Designing a minibinder against UPF0178 protein FB479_103163

An arginine juts from a loop beside a largely nonpolar, helical patch on the target, UPF0178 protein FB479_103163 from Bacillota. The binder is a helical miniprotein of 92 residues. Nothing here comes from an assay: all structures and effects on binding are model predictions.

Target sequence: MSKGRVLIDADACPRQALLTAQALCKELDWICLTFASYNHQIGNANHVTVDAGPQAVDMKLANETSSGDVVVTQDIGLAALILGKRAYALTPHGMVFDPERIAFHLEERNEKARYRRGGGRTKGPAARTREDDQRFSESLRFLMERGDQQ

Starting binder: SDEEVIDKIFKVQEEMLKANKKLVDGDEDNEEDIKELMKLAKKMKKIIKEYDISAKEFFKYMREFYRKNKKNREKSNLLIVLFVLVFSKFNN

The predicted pose of the binder on its target:
Amino acid sequence: MSKGRVLIDADACPRQALLTAQALCKELDWICLTFASYNHQIGNANHVTVDAGPQAVDMKLANETSSGDVVVTQDIGLAALILGKRAYALTPHGMVFDPERIAFHLEERNEKARYRRGGGRTKGPAARTREDDQRFSESLRFLMERGDQQ
Amino acid sequence: SDEEVIDKIFKVQEEMLKANKKLVDGDEDNEEDIKELMKLAKKMKKIIKEYDISAKEFFKYMREFYRKNKKNREKSNLLIVLFVLVFSKFNN
């Protein structure tokens, strides 16, 4: 019996983060369940292919999530739903979601949108770094070991 | 006027609390429970748009809701999660 599951939207996850998650799952005897609308980028026995459509991958992933699962996503809305199901979520850059951080990030994003409408400028997302890879690995392992609750 | 807005928001928030409890306590495929929660988030979004409520104002209203419902402290962090659902792309 596996000790837990990591669920990943493979279409939205950087390749290095996906490889890290798969390696950690193998090491810790966890299932790494991947979701995508098309399967060509994934050679994974535990894969779910989802028909194209708005939110189809997000909906399928959310429906499959159970308490104690760990979900890798950048989607703040999906992360919020996952937390509501008493599962865990983190970004591919290693930021672990919690309700307070989600609310703060949404407030910041909303203020930036209003600022841009007023003629202001904001900076887009930074490229993935080596520190991002390390933080993701450490954060994911932390959630997997805490979620195991053995 | 402010009282009217707050009453509408609190009523929908109570419904979202009930829907989330069904989702967490459910024993079966919870796709319908997720859809119900998303419908309620969309309803809240319509209220927010109708009254031009900012995210900051909405967060203030949610904190007030929690203060009035102290016996539901365990679920107060989940109400912040439901606030995020209102502002997320996951909800049509």

Residues belong to the binder unless marked as the target's. Each variant is compared with the working design, the best so far, which is initially the starting binder.

1. Problem: I34 in helix 2 rests on target M59, A62 and N63. Loop residue F90 lies against target D58, G77 and L81, its backbone hydrogen-bonded to target Q55. What does I34L/F90W do? Solution: Computed binding goes down, and the edits are dropped. No reliable pose emerges. Tryptophan may be too bulky here, though neither edit is tested alone.

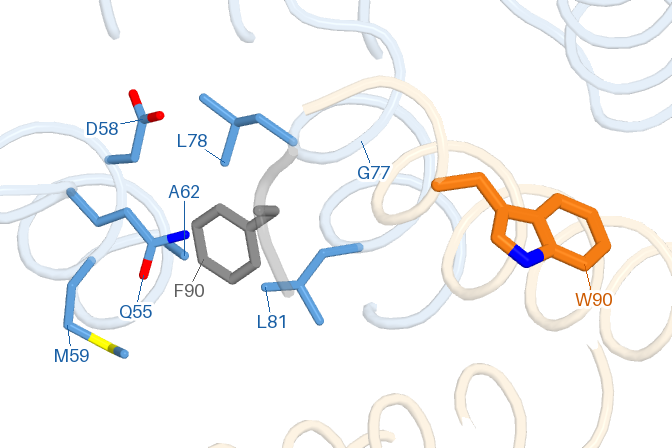
F90W overlaid on the earlier pose near target D58, G77 and L81, with the old side chain gray, the new orange and target residues blue. Only one of the repeated predictions is pictured each time, with dashes for its possible hydrogen bonds; the text counts only contacts that most of the models share.

2. Problem: E31 hydrogen-bonds to target N63 through the backbone, E74 forms a salt bridge with target R86, and N77 has no lasting partner. How does E31D/E74M/N77D fare? Solution: The modelled interface deteriorates, so the working design stays. Placement becomes uncertain, perhaps because methionine cannot pair with arginine's charge.

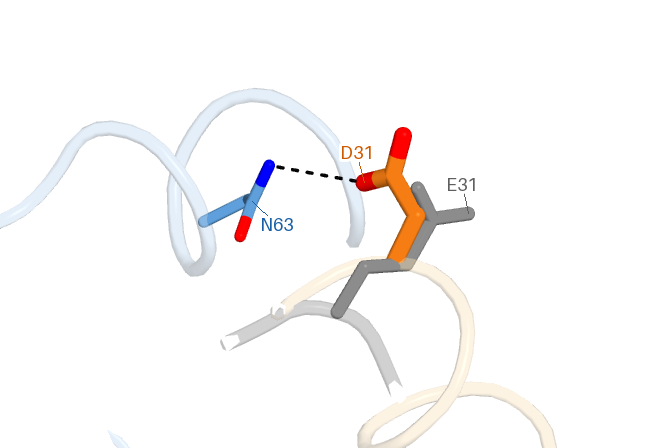
E31D beside target N63.

3. Problem: In helix 4, L78 has no regular contact and V81 meets target A80, while F90 lies on target G77 and L81. What follows from L78I/V81A/F90Y? Solution: The set is computed to be unfavorable and is discarded. Its pose is unresolved; alanine may cover too little surface, or tyrosine's hydroxyl may fit poorly.

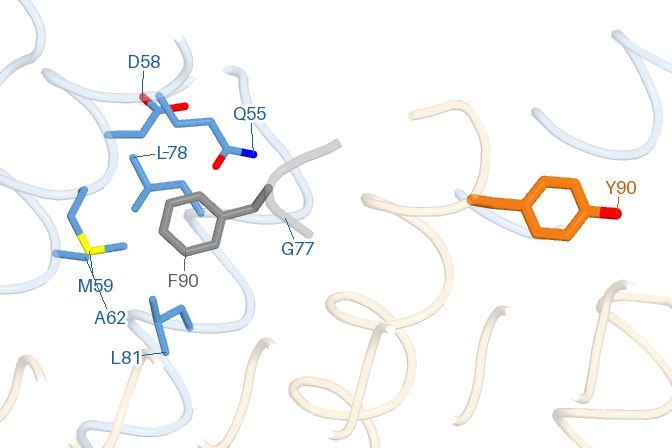
F90Y overlaid on the earlier pose near target D58, G77 and L81.

4. Problem: M38 in helix 2 touches target M59, and F83 grazes target A103 and L106. What is the effect of M38H/F83Y? Solution: Computed binding goes down, and neither edit stays. No dependable complex forms in the model. Both edits add polarity beside nonpolar groups, a plausible cost.

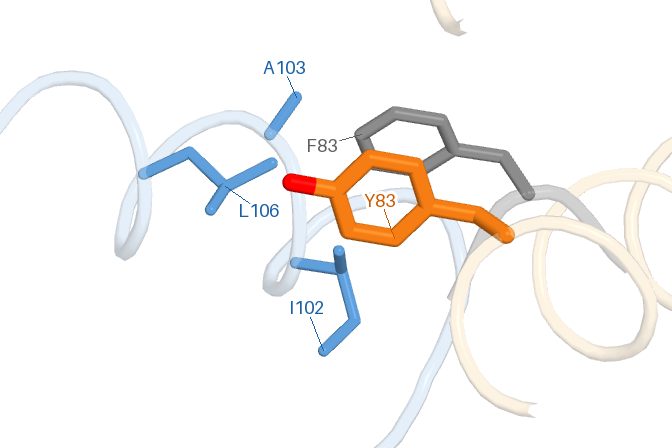
F83Y near target I102, A103 and L106.

5. Problem: V81 touches target A80, V84 nestles among target I76, A80, I102 and L106, and K89 skims target Q55. What about V81L/V84L/K89L? Solution: The modelled interface deteriorates, and the variant is set aside. Docking is uncertain. Already well surrounded, position 84 may lack room for leucine.

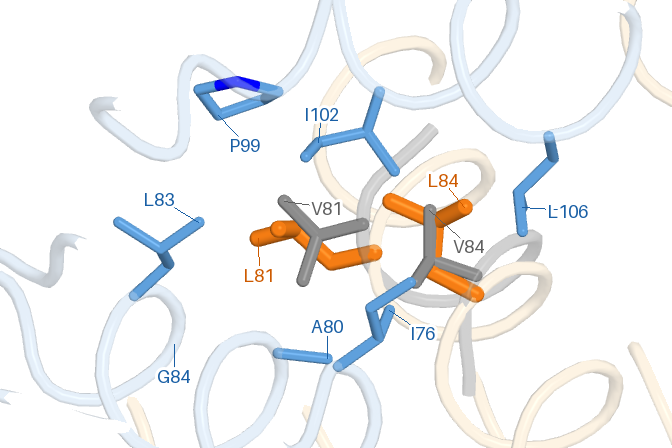
V84L and V81L near target I76, A80, I102 and L106.

6. Problem: Loop residue D29 hydrogen-bonds to target N63, while K56 and N92 brush target E107 and Q55, respectively. How does D29K/K56W/N92D compare? Solution: It is computed to be unfavorable and goes no further. Without a trustworthy pose, losing the aspartate's hydrogen bond is only one possible cause.

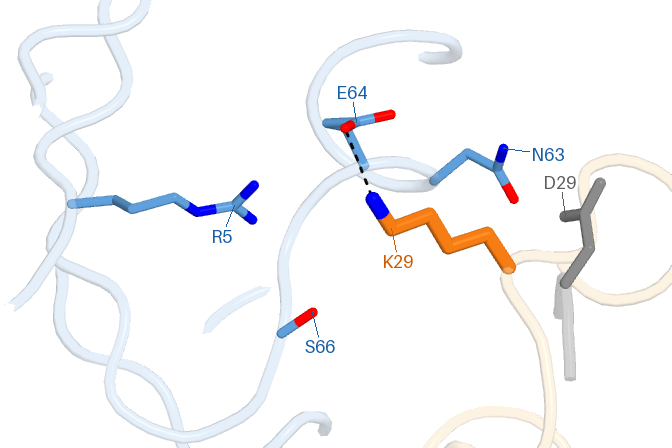
D29K near target N63 and E64.

7. Problem: N30 lightly touches target N63 and K85, E31 has its backbone bond to target N63, and N91 grazes target Q55. What does N30Y/E31Q/N91T bring? Solution: Computed binding goes down, leaving the working design in place. The pose is uncertain, and the old contacts offer no clear explanation.

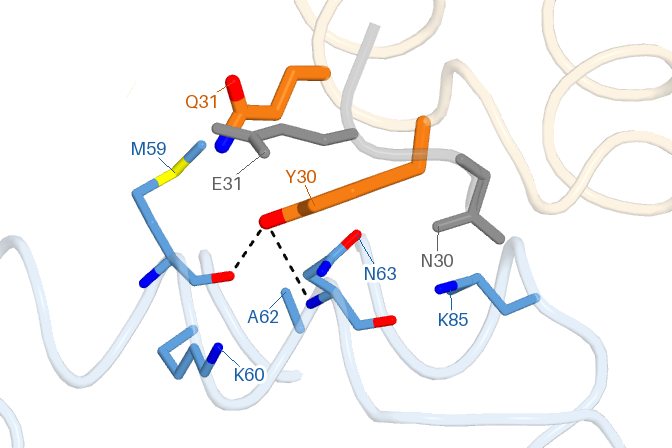
N30Y and E31Q near target N63 and K85.

8. Problem: N77 lacks a stable partner, while L85 in helix 4 sits against target A80 and L81. What happens with N77E/L85N? Solution: The modelled interface deteriorates, and both edits are dropped. The binder finds no settled position. An amide probably substitutes poorly for leucine on this greasy surface.

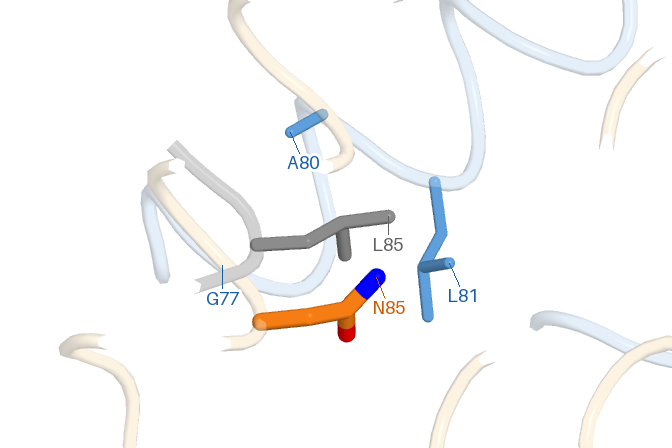
L85N near target G77, A80 and L81.

9. Problem: D29 bonds to target N63, and F90 covers target D58, G77 and L81. How does D29L/F90R perform? Solution: The pair is computed to be unfavorable and is not kept. No credible pose results. Arginine could in principle pair with target D58, but may not replace the ring's packing.

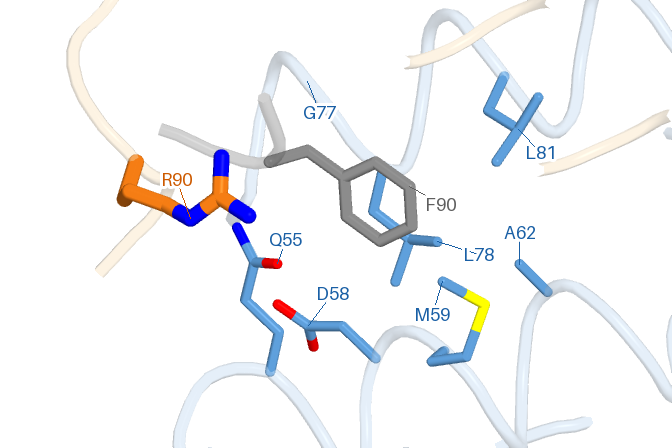
F90R overlaid on the earlier pose near target D58, G77 and L81.

10. Problem: E74 pairs with target R86, L78 has no consistent contact, and F83 skims target A103 and L106. What comes of E74Q/L78M/F83L? Solution: Computed binding goes down, so the starting binder remains the working design. Placement is unreliable. Glutamine keeps glutamate's shape without its charge, again suggesting that the salt bridge matters.

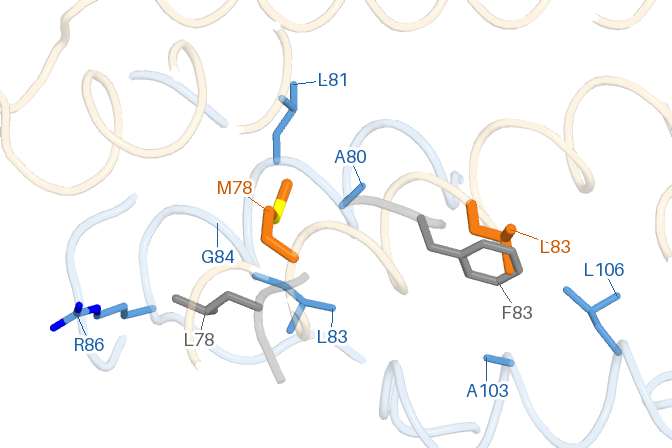
L78M and F83L near target L83, G84, A103 and L106.

11. Problem: I34 leans on target M59, A62 and N63, and V81 on target A80. What does I34L/V81L do? Solution: Computed binding goes up sharply, and this becomes the working design. Both leucines keep the old contacts; L34 adds target L81, while binder L81 adds target L83 and P99. N91 now meets target M59, although D29 loses its hydrogen bond and A55 leaves target N110. Broader nonpolar packing likely explains the gain, which belongs to the pair. Each edit appears earlier in a losing variant, so a losing set need not condemn its members.

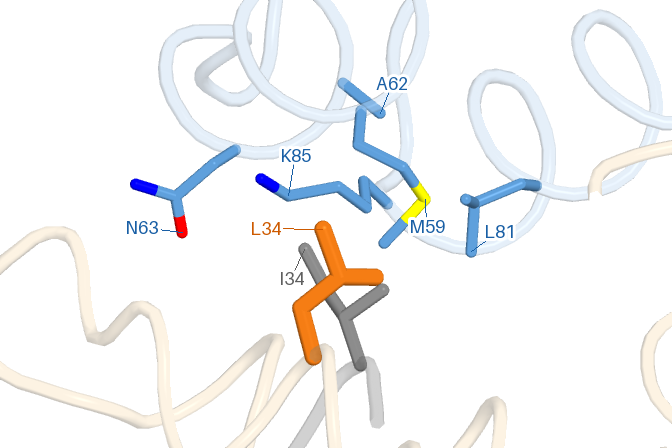
I34L near target M59, A62, N63 and L81.

12. Problem: E74 still pairs with target R86, and L78 now brushes target G84. How does E74M/L78M fare? Solution: The modelled interface deteriorates markedly, and the edits are rejected. The pose becomes uncertain. Every variant that neutralizes position 74 has lost ground, which points to its charge without isolating it.

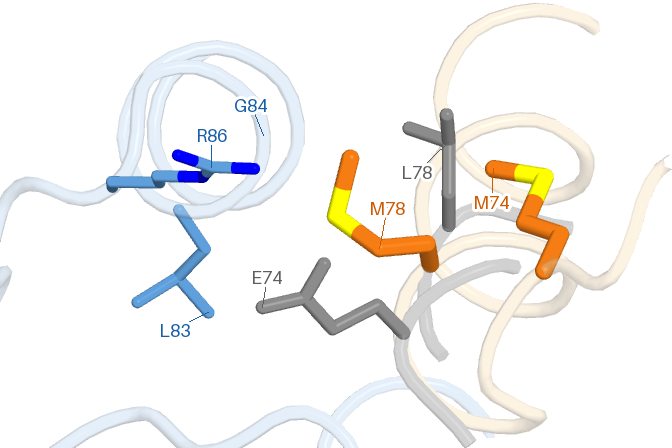
E74M and L78M overlaid on the earlier pose near target G84 and R86.

13. Problem: L23 in helix 1 touches target K85, V84 sits among target I76, A80, I102, A103 and L106, and F87 grazes target L106 and N110. What follows from L23Y/V84T/F87Q? Solution: The set is computed to be strongly unfavorable and is discarded. No firm pose emerges. Threonine matches valine's shape but may bury a hydroxyl without a partner.

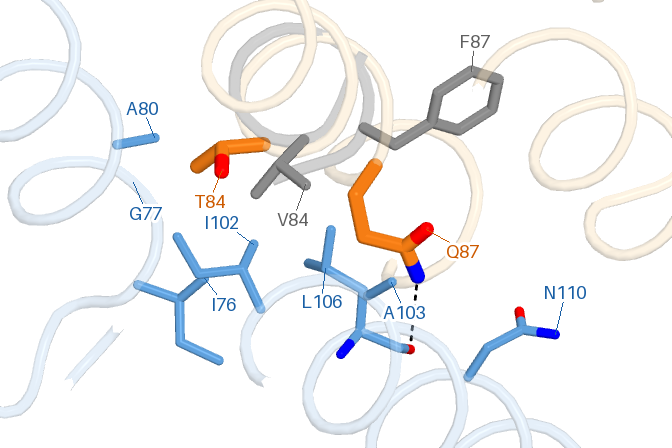
V84T and F87Q near target I76, I102, L106 and N110.

14. Problem: L37 and L78 skim target L81 and G84, respectively, and binder L81 rests on target A80, L83 and P99. What about L37M/L78R/L81K? Solution: Computed binding goes down steeply, and nothing carries forward. Docking is unresolved. Lysine would put charge on a nonpolar patch, and the new arginine might repel target R86.

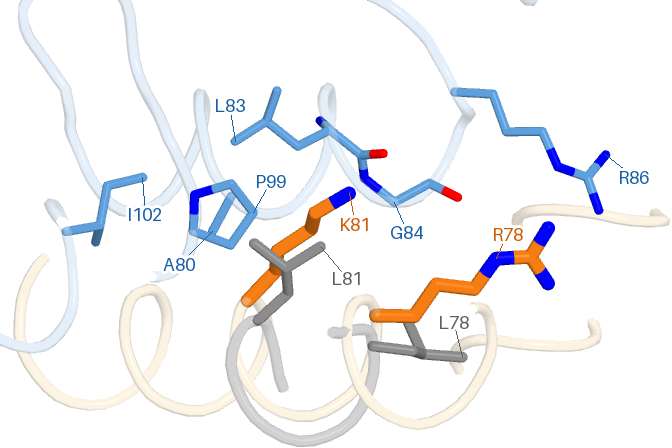
L81K and L78R near target A80, L83, R86 and P99.

15. Problem: L34 contacts target M59, A62, N63 and L81, I80 brushes target P99 and A103, and binder L81 covers target A80, L83 and P99. How does L34V/I80V/L81Q compare? Solution: The modelled interface deteriorates badly, so the working design holds. Placement is doubtful. Shorter side chains and a polar amide probably undo the nonpolar packing.

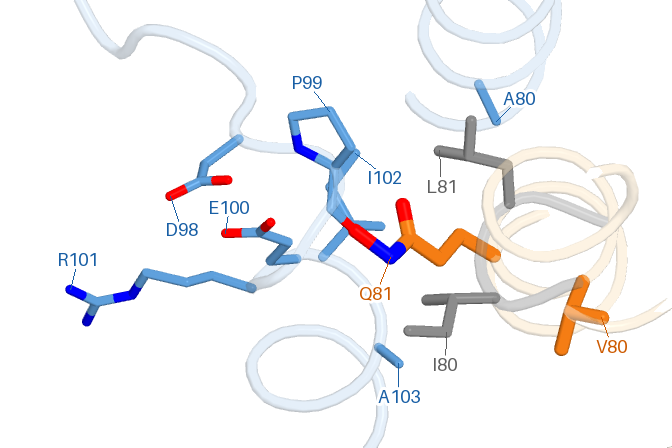
L81Q and I80V near target A80, P99 and A103.

16. Problem: In helix 1, L23 lies on target K85 and V24 on target R86, while K39 has no lasting contact. What does L23W/V24A/K39R do? Solution: Computed binding goes up, and all three edits join the working design. W23 spans target A62, L81 and K85 and hydrogen-bonds to target N63. A24 touches target K85, D25 gains a salt bridge with target R86, and R39 stays unengaged. Tryptophan's broad ring and NH donor plausibly help, and alanine may make room for the bridge, but their shares are unknown.

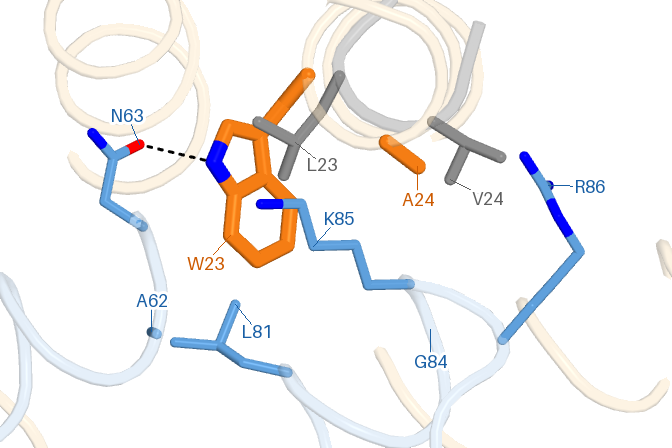
L23W and V24A near target A62, N63, L81, K85 and R86.

17. Problem: E31 has its backbone bond to target N63, while K45 and K68 have no regular partners. What is the effect of E31D/K45R/K68A? Solution: The set is computed to be favorable and is carried forward. D31 hydrogen-bonds to target N63, R45 and A68 make no lasting contact, and F90 loses a contact with target M59. Shorter aspartate may suit this bond, but E31D also appears in losing variant 2, and the contacts do not settle the cause.

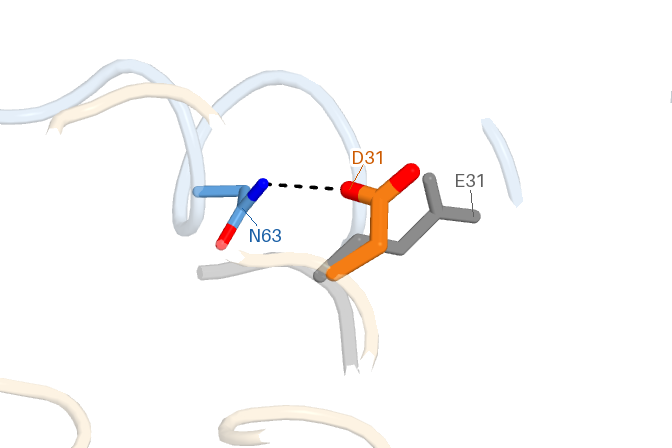
E31D next to target N63.

18. Problem: D29 now lacks a partner, L34 lies on target M59, N63 and L81, and L37 grazes target L81. How does D29K/L34F/L37R fare? Solution: Computed binding goes down heavily, and the edits are dropped. No reliable pose remains. Phenylalanine may crowd position 34, and arginine would bring charge near a target leucine.

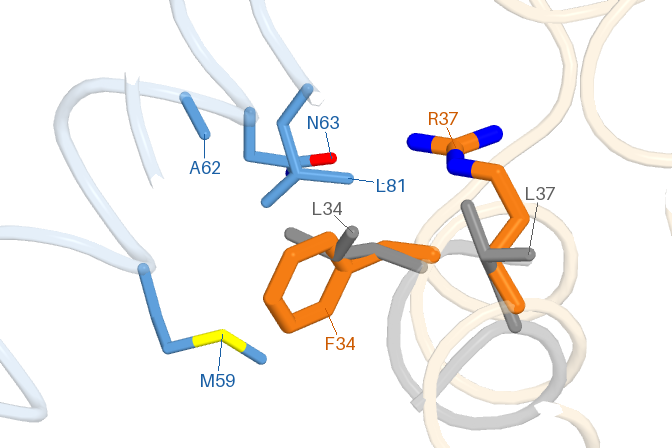
L34F and L37R overlaid on the earlier pose near target M59, N63 and L81.

The best design is variant 17, carrying L23W/V24A/E31D/I34L/K39R/K45R/K68A/V81L. Its predicted binding is far better than the starting binder's, and its interface is modelled with confidence.

Final binder: SDEEVIDKIFKVQEEMLKANKKWADGDEDNDEDLKELMRLAKKMRKIIKEYDISAKEFFKYMREFYRANKKNREKSNLLILLFVLVFSKFNN

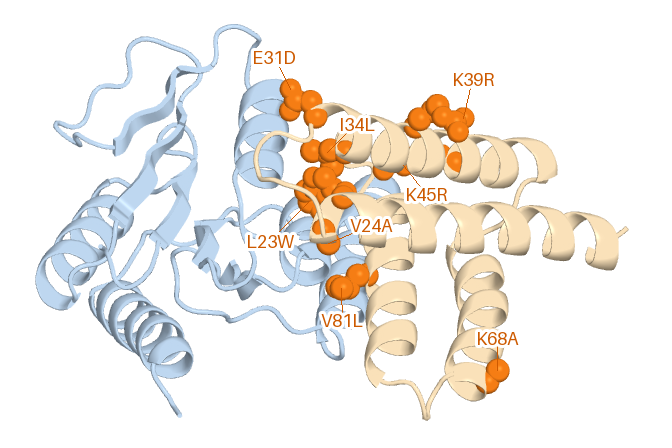
The final complex, with the target pale blue, the binder pale orange and side chains that differ from the start as orange spheres.

For this target, the predictions favor a nonpolar center: leucine at 34 and methionine at 38 against target M59 and L81, leucine at 81 against target A80, L83 and P99, valine at 84 among target I76, I102 and L106, and leucine at 85 on target L81. Phenylalanine at 90 covers target G77, L78 and L81. At the rim, they favor tryptophan at 23 with a small neighbor at 24, aspartate at 31 for target N63, and acids at 25 and 74 for target R86.

Because edits always come in groups, the cautions are inferences. The predictions argue against polar or charged side chains in the center, valine or phenylalanine at 34, extra bulk at 84, replacing F90, and removing the charge at 74.